# A minibinder against a bacterial protein-L-isoaspartate O-methyltransferase

The starting design is a 92-residue minibinder that sits against helices, strands and loops of a bacterial protein-L-isoaspartate O-methyltransferase. All structures and binding outcomes here come from prediction, not measurement.

Target sequence: MDVEPERLTRTLLAAMALVAVASSAWAEPATLTDRRRMVEDIKTMTSEVAGETGIASLSARVLDRMAEVPRHEFVPSEQKAAAYRNRPLALGHGQTISQPFVVALMTELLDVKKEHRVLEIGTGSGYQAAVLAGLVRDVYTIEIVGPLAETAAAAFERLGYTNIHATVGDGYRGWPEHGPYDGIVVTAAPDHIPPALIEQLKPGGRLVIPVGEIWQDLMVLTKNADGTTTRTTVVPVRFVPLTRKKNEDD

Starting binder: SEPLSEEEQRRRAKKFMRFFRLQYPDLPEGGLDLLEKVFRVDPDGNYYLDFDALSPREREEFAEFAREMEKYPQNRRLGEHILEQLQEYLRQ

Structure prediction before any mutation:
Amino acid sequence: MDVEPERLTRTLLAAMALVAVASSAWAEPATLTDRRRMVEDIKTMTSEVAGETGIASLSARVLDRMAEVPRHEFVPSEQKAAAYRNRPLALGHGQTISQPFVVALMTELLDVKKEHRVLEIGTGSGYQAAVLAGLVRDVYTIEIVGPLAETAAAAFERLGYTNIHATVGDGYRGWPEHGPYDGIVVTAAPDHIPPALIEQLKPGGRLVIPVGEIWQDLMVLTKNADGTTTRTTVVPVRFVPLTRKKNEDD
Amino acid sequence: SEPLSEEEQRRRAKKFMRFFRLQYPDLPEGGLDLLEKVFRVDPDGNYYLDFDALSPREREEFAEFAREMEKYPQNRRLGEHILEQLQEYLRQ
Repeated sequence: MDVEPERLTRTLLAAMALVAVASSAWAEPATLTDRRRMVEDIKTMTSEVAGETGIASLSARVLDRMAEVPRHEFVPSEQKAAAYRNRPLALGHGQTISQPFVVALMTELLDVKKEHRVLEIGTGSGYQAAVLAGLVRDVYTIEIVGPLAETAAAAFERLGYTNIHATVGDGYRGWPEHGPYDGIVVTAAPDHIPPALIEQLKPGGRLVIPVGEIWQDLMVLTKNADGTTTRTTVVPVRFVPLTRKKNEDD
Repeated sequence: SEPLSEEEQRRRAKKFMRFFRLQYPDLPEGGLDLLEKVFRVDPDGNYYLDFDALSPREREEFAEFAREMEKYPQNRRLGEHILEQLQEYLRQ
């Protein structure tokens, strides 16, 4: 048998090479530094608002996903230099990619497990779905803005996500064909919690949703075993409105 | 539920402003300061703006800040709301 230090060294180099080849954007030195800084900013903000959120620290699995997902692949070219700053960024079409801290917080609040099937309302850039994809069995995501949905789907394919299922549609209706879901995250703000999302949530599941037109609060709704709901207001937030067809209902 | 005490109203307003600043560090600091001056929570927990807290010059600066907010899609409705509320305030 060869000398173990030499064999171990070759195995480690091969493993490092495989990780680098998996995504050249993920392996770039500048991107790696930016990702580490983003994670530190997320941790700092988590600590600063722990009194409001009740979360003193985010789980390692969530923070690891924030470091692993190439956020710069989910923003327009003009936003790439700012991609890892702890800021929301414009995507065009009146939409944004959420602040990294908000993405991480909502992921933590969703309390997902590897076997879970989750629904996202408001695919946007696809970034939140990509973060979830490494934490759950399946992500189902729905976007009403066709051009954004197409761009996100292209990113999912290019980056090799095989467990993200995307469609174009009205998020107020959810996606009942694949429900019920273990968790639902909403990344655009309705003025009330859509009843369809509560209906599509499994007992024991969580719905993480910003609610409000002018002033918005991030809410966590838990569906109890008896079908009733428990609701908690977490922190103020700012999301783009959840768009629906309203002219027929007014 | 029970109406919020004045202390609870102020605590919630500070909570809102602290979190808002952390989410939008790129917004002009002067405008965030003006927002903090006017932002209130009433006894029912509703958010509102008290323009009496601003001088006429500060109201002009706050209007400019609201227009800066509109450049961010997630803030557009809030920026529009600020401008509408300020215009209504000035008509009285």

The binder's first helix lays F19 and L22 against a largely nonpolar target surface that includes M45, V49, V235 and P236. Binder residues F16, F39, Y47, L49 and L78 gather around W215, in a target loop, while P73 and Q74 of the fourth helix meet the target near T96. Salt bridges join binder R18, D26 and R77 to target E52, R87 and E213, respectively.

## Round 1: F39H

F39, on the binder's first strand, touches target W215. Against the target, the F39H form is predicted to perform better than the starting design, and it becomes the incumbent.

Histidine keeps a flat ring against the tryptophan. Elsewhere, binder K15 reaches target V235 and P236, and target R238 gains a hydrogen bond from binder N75 while losing one from binder Y24. These scattered shifts offer no clear explanation.

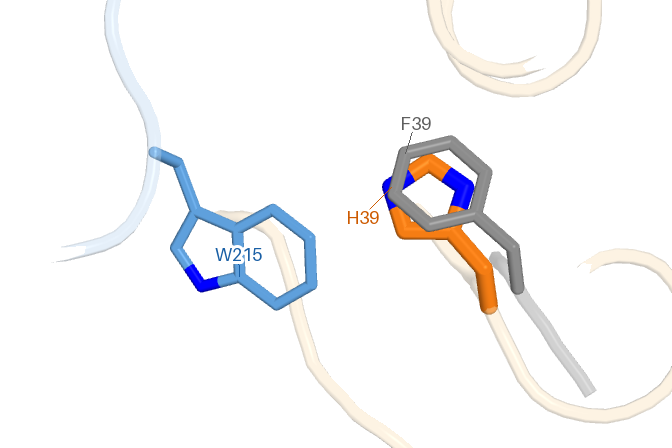
F39H beside target W215, with the old side chain gray, the new one orange and target residues blue. Throughout, dashed lines are the polar contacts of just the one model drawn; a bond that most other predictions lack is treated as absent in the text.

## Round 2: L35F

L35, in the binder's second helix, has no lasting contact with the target. For the L35F variant, the predicted strength of binding grows, and the mutation is carried forward.

F35 joins the group around target W215, and binder Q74 picks up target V240. The larger ring probably spans a gap that leucine leaves open, burying more of the tryptophan.

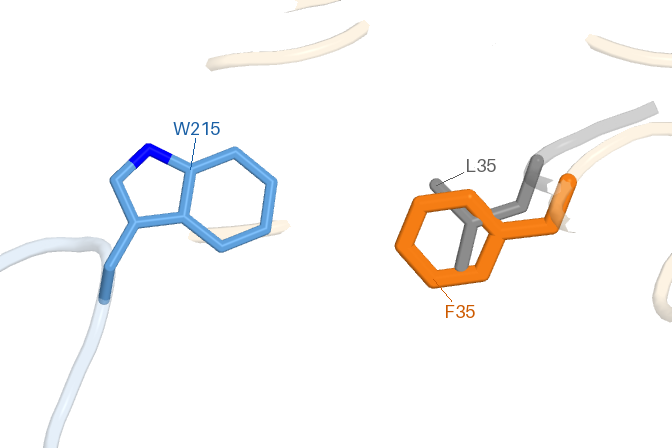
L35F shown with target W215.

## Round 3: P73L

P73, in the binder's fourth helix, rests against target G94 and T96. If P73L is engineered into this binder, the target is expected to find it a far looser partner. The incumbent stands.

Leucine finds no stable contact. Binder Q74 loses its packing and backbone hydrogen bond with target R238, and binder P25 leaves target R87, although binder Y47 gains a hydrogen bond to target D217. Proline's compact, rigid ring may be what seats this end of the helix.

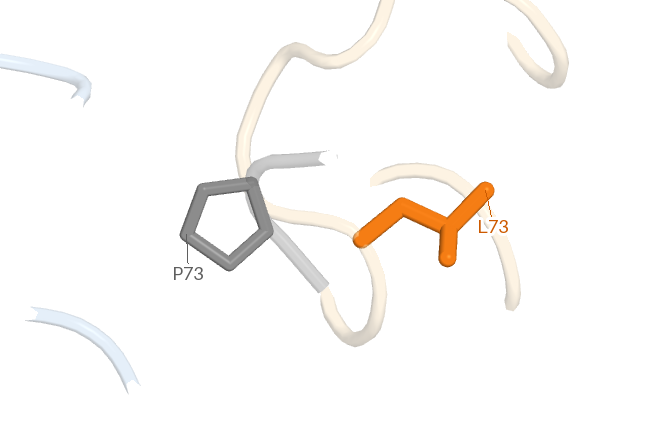
P73L with the old binder overlaid on the new pose, and no target residue near enough to draw.

## Round 4: L78Y

L78, also in the binder's fourth helix, lies against target W215 and R238. The L78Y form is predicted to perform far worse than the incumbent and is set aside.

Tyrosine keeps both neighbors and adds target I214, but binder F35 parts from target W215 and the backbone of binder Q74 loses its bond to target R238. The bulky ring seems to crowd a space that leucine already fills.

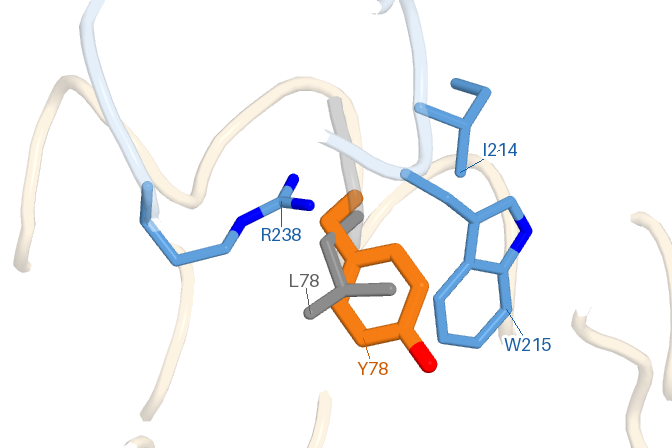
L78Y among target I214, W215 and R238.

## Round 5: F19K

F19, in the binder's first helix, contacts target V49, E52, V235 and P236. For the F19K variant, the computed strength of binding shrinks sharply, so phenylalanine stays.

Lysine retains only target V235, and binder K15 loses its hold on target V234, V235 and P236. A flexible, charged chain is probably poor cover for this mostly hydrophobic patch, even with a glutamate nearby.

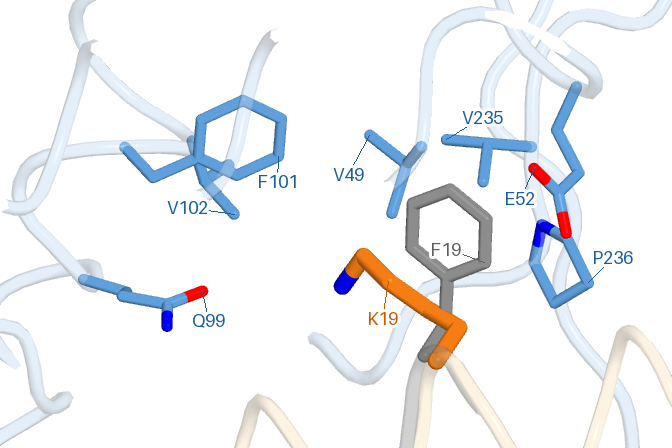
F19K with surrounding target residues, including V49, E52, V235 and P236.

## Round 6: F19R

Arginine now replaces the same binder ring, which lies across target V49, E52, V235 and P236. With F19R, the target is expected to find the binder a much looser partner, and the incumbent is unchanged.

Arginine likewise touches only target V235. This time binder K15 keeps its contacts, which suggests that lost nonpolar packing and the introduction of charge at position 19 are enough to explain both results.

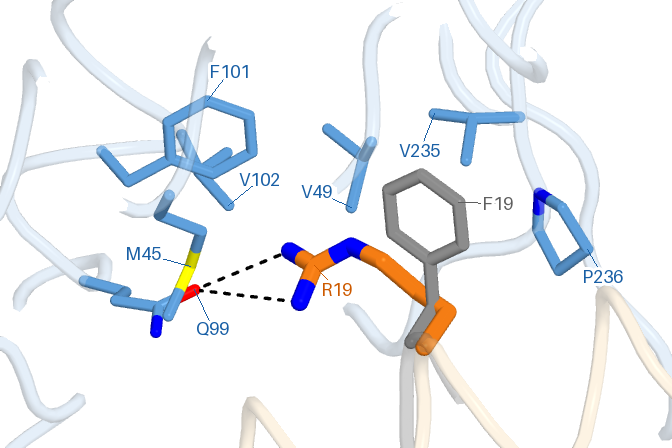
F19R with target residues including M45, V49, V235 and P236.

## Round 7: L22G

L22, in the binder's first helix, leans on target M45 and hydrogen-bonds through its backbone to target Q99. The L22G form performs worse than the incumbent in the prediction and is dropped.

The backbone bond survives, and binder Q23 adds its own to target Q99, but the methionine contact disappears. That loss is the likely cost, perhaps compounded by glycine's tendency to destabilize helices.

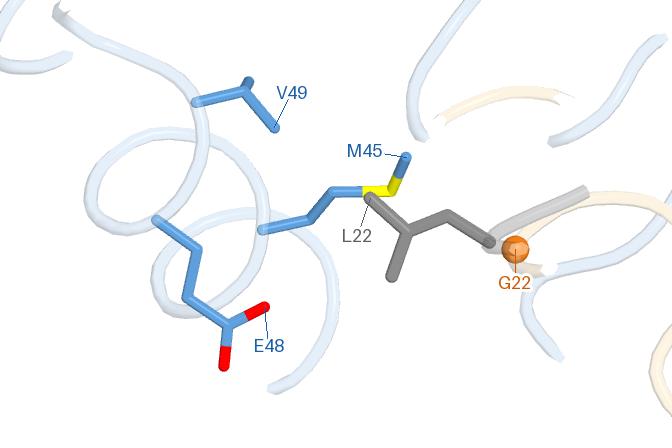
L22G opposite target M45, E48 and V49.

## Round 8: K15R

K15, in the binder's first helix, touches target E52, V235 and P236 and hydrogen-bonds to the backbone of V234. For the K15R variant, the modelled strength of binding persists. The incumbent keeps lysine.

Arginine preserves all of these contacts except that with target V235. One long, positive side chain apparently substitutes for the other.

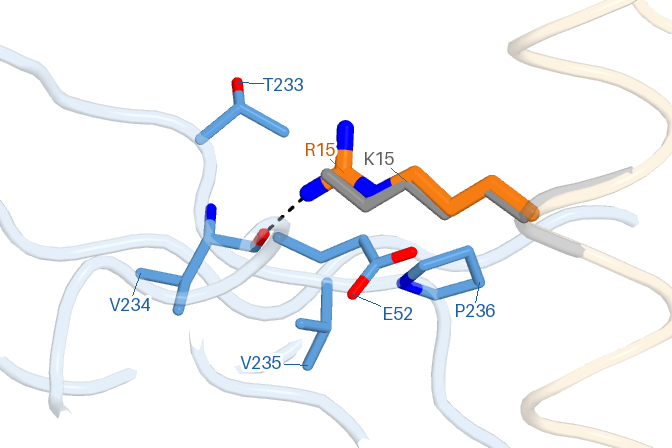
K15R near target E52, V234, V235 and P236.

## Round 9: H81Y

H81, in the binder's fourth helix, meets target I214. If H81Y is engineered in, the target is predicted to find the binder an essentially unchanged partner, and histidine remains.

Tyrosine reaches target W215 as well as I214. The added contact may bury too little new surface to matter.

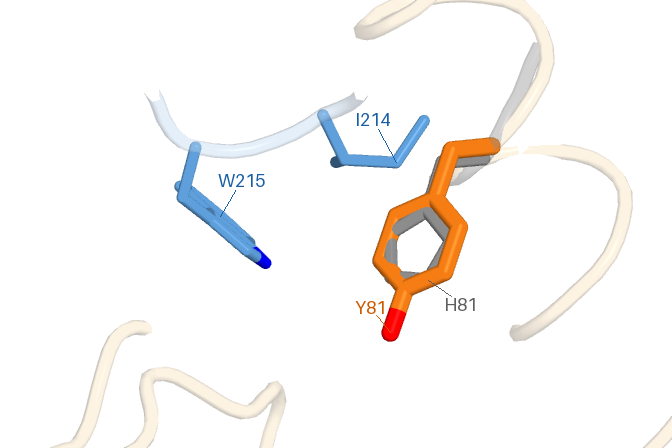
H81Y alongside target I214 and W215.

## Round 10: L78Q

Binder L78, nestled against target W215 and R238, is changed to glutamine. The L78Q form is computed to perform far worse than the incumbent and is not kept.

Glutamine retains those neighbors, touches target I214 and hydrogen-bonds to its backbone. Despite some gains elsewhere, binder H39 leaves target W215, and binder Q74 loses target V240 and its backbone bond to R238. That bond also disappears with L78Y, suggesting that leucine's shape and nonpolar character together keep the neighboring contacts aligned.

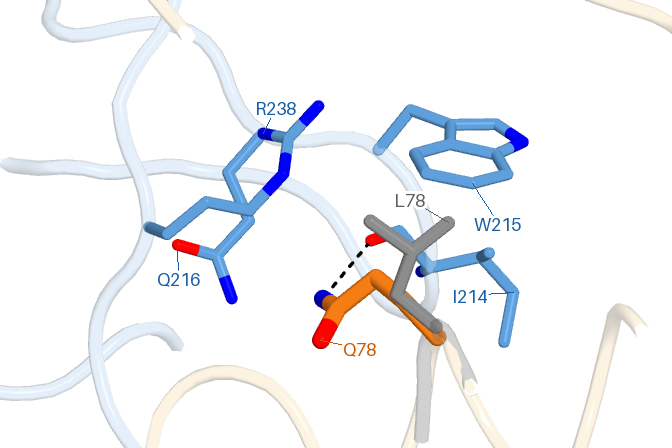
L78Q with target I214, W215, Q216 and R238.

## Round 11: Y24N

Y24, in the loop after the binder's first helix, lies against target P88 and R238. For the Y24N variant, predicted binding grows stronger, making it the new incumbent.

Asparagine itself only grazes target R238. Its neighbor, binder Q23, now contacts target V102 and hydrogen-bonds to the target backbone at P236 and R238, while binder Q74 and N75 give up links to target V240 and R238, respectively. Removing the large ring plausibly lets Q23 settle into place.

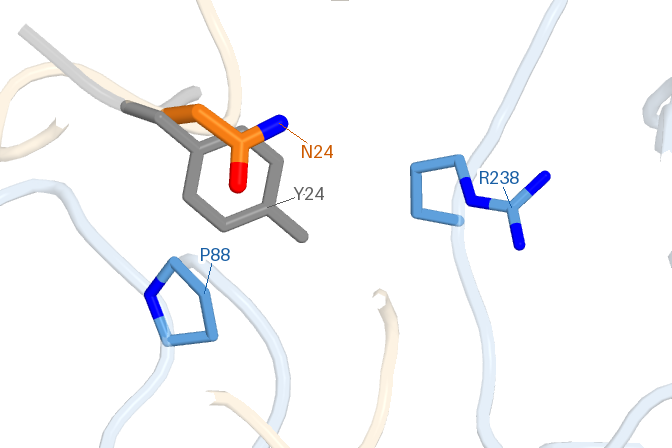
Y24N beside target P88 and R238.

## Round 12: L22F

Binder L22 still touches target M45, with its backbone bonded to target Q99. With L22F, the target is expected to find the binder about as tight a partner as before, so leucine stays.

Phenylalanine keeps both interactions and extends to target V49. Taken with L22G, this suggests that a hydrophobic side chain is useful here but extra bulk adds little.

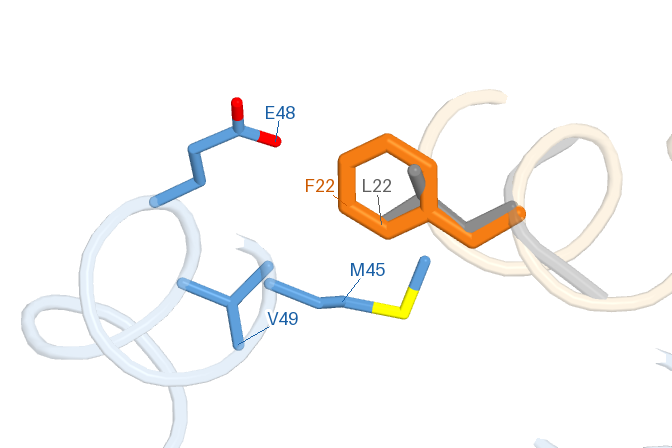
L22F facing target M45, E48 and V49.

## Round 13: F19L

Leucine takes the place of binder F19, which covers target V49, E52, V235 and P236. The F19L form is predicted to perform on a par with the incumbent, which is retained.

Leucine holds all of these but target P236, and binder Q23 slips off target V102. Set against lysine and arginine, the result implies that hydrophobicity matters more here than an aromatic ring.

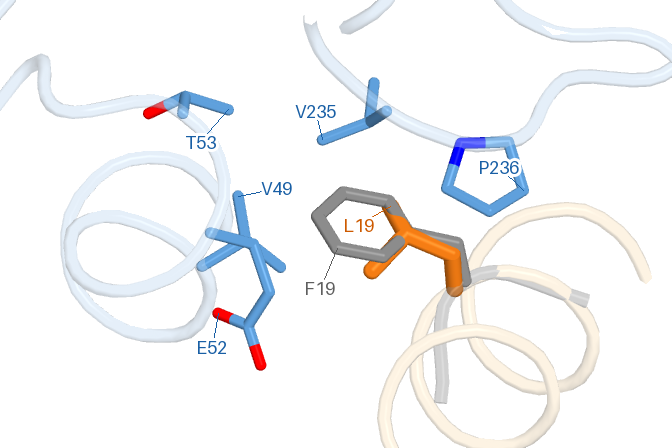
F19L with target V49, E52, T53, V235 and P236.

## Round 14: R18Y

R18, in the binder's first helix, forms a salt bridge with target E52. For the R18Y variant, computed binding strength holds steady, and the mutation is not adopted.

Tyrosine rests on target V49, while binder K15 takes over the bridge to target E52. The exchange may offset the loss of arginine.

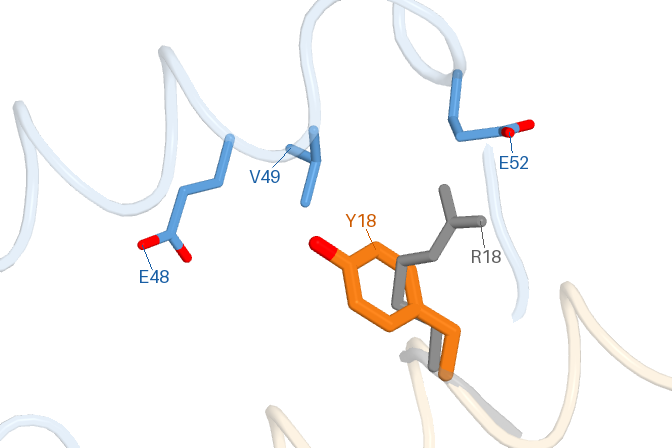
R18Y near target E48, V49 and E52.

## Round 15: K15N

Binder K15 runs along target E52, V235 and P236 and bonds to the backbone of V234. If K15N is engineered in, the target is predicted to find the binder a comparable partner. Lysine stays.

The shorter asparagine merely brushes target E52 and P236, and the hydrogen bond is gone. Lysine's contacts therefore seem to contribute little on balance.

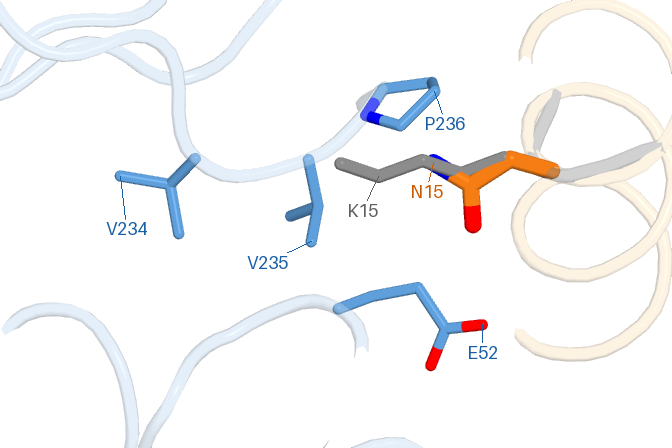
K15N shown with target E52, V234, V235 and P236.

## Round 16: H39F

Binder H39, against target W215, reverts to the starting phenylalanine. The H39F form is modelled as on a par with the incumbent, which keeps histidine.

Either ring contacts the tryptophan. Histidine's advantage in round 1 may depend on context, fading once L35F and Y24N are present.

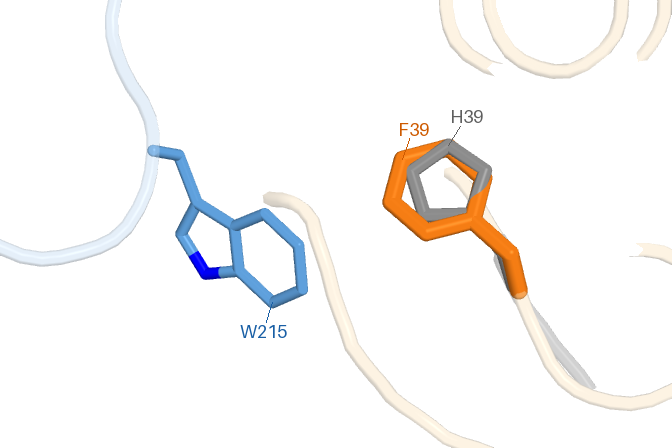
H39F next to target W215.

## The resulting design

The best design overall carries Y24N, L35F and F39H. It is predicted to bind far better than the start, with a confidently modelled interface.

Final binder: SEPLSEEEQRRRAKKFMRFFRLQNPDLPEGGLDLFEKVHRVDPDGNYYLDFDALSPREREEFAEFAREMEKYPQNRRLGEHILEQLQEYLRQ

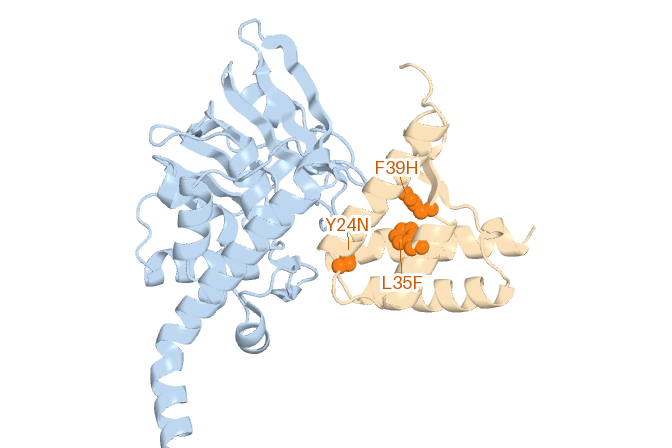
The whole final complex, with the target pale blue, the binder pale orange and the side chains changed by Y24N, L35F and F39H as orange spheres.

## What this target wants from a binder

The predictions favor a close-fitting enclosure for target W215, built from binder F16, F35, Y47, L49, L78 and either histidine or phenylalanine at 39. Along the binder's first helix they favor hydrophobic side chains at 19 and 22, where leucine and phenylalanine both serve. They also prefer asparagine to tyrosine at binder position 24, apparently so that Q23 can reach the target backbone, and proline to leucine at 73, beside the bond from binder Q74 to target R238.

Binder positions 15, 18 and 81 tolerate the replacements tried. The predictions argue against a positive charge at 19, glycine at 22, leucine at 73, and a bulky tyrosine or polar glutamine at 78, even where such a mutation adds contacts of its own.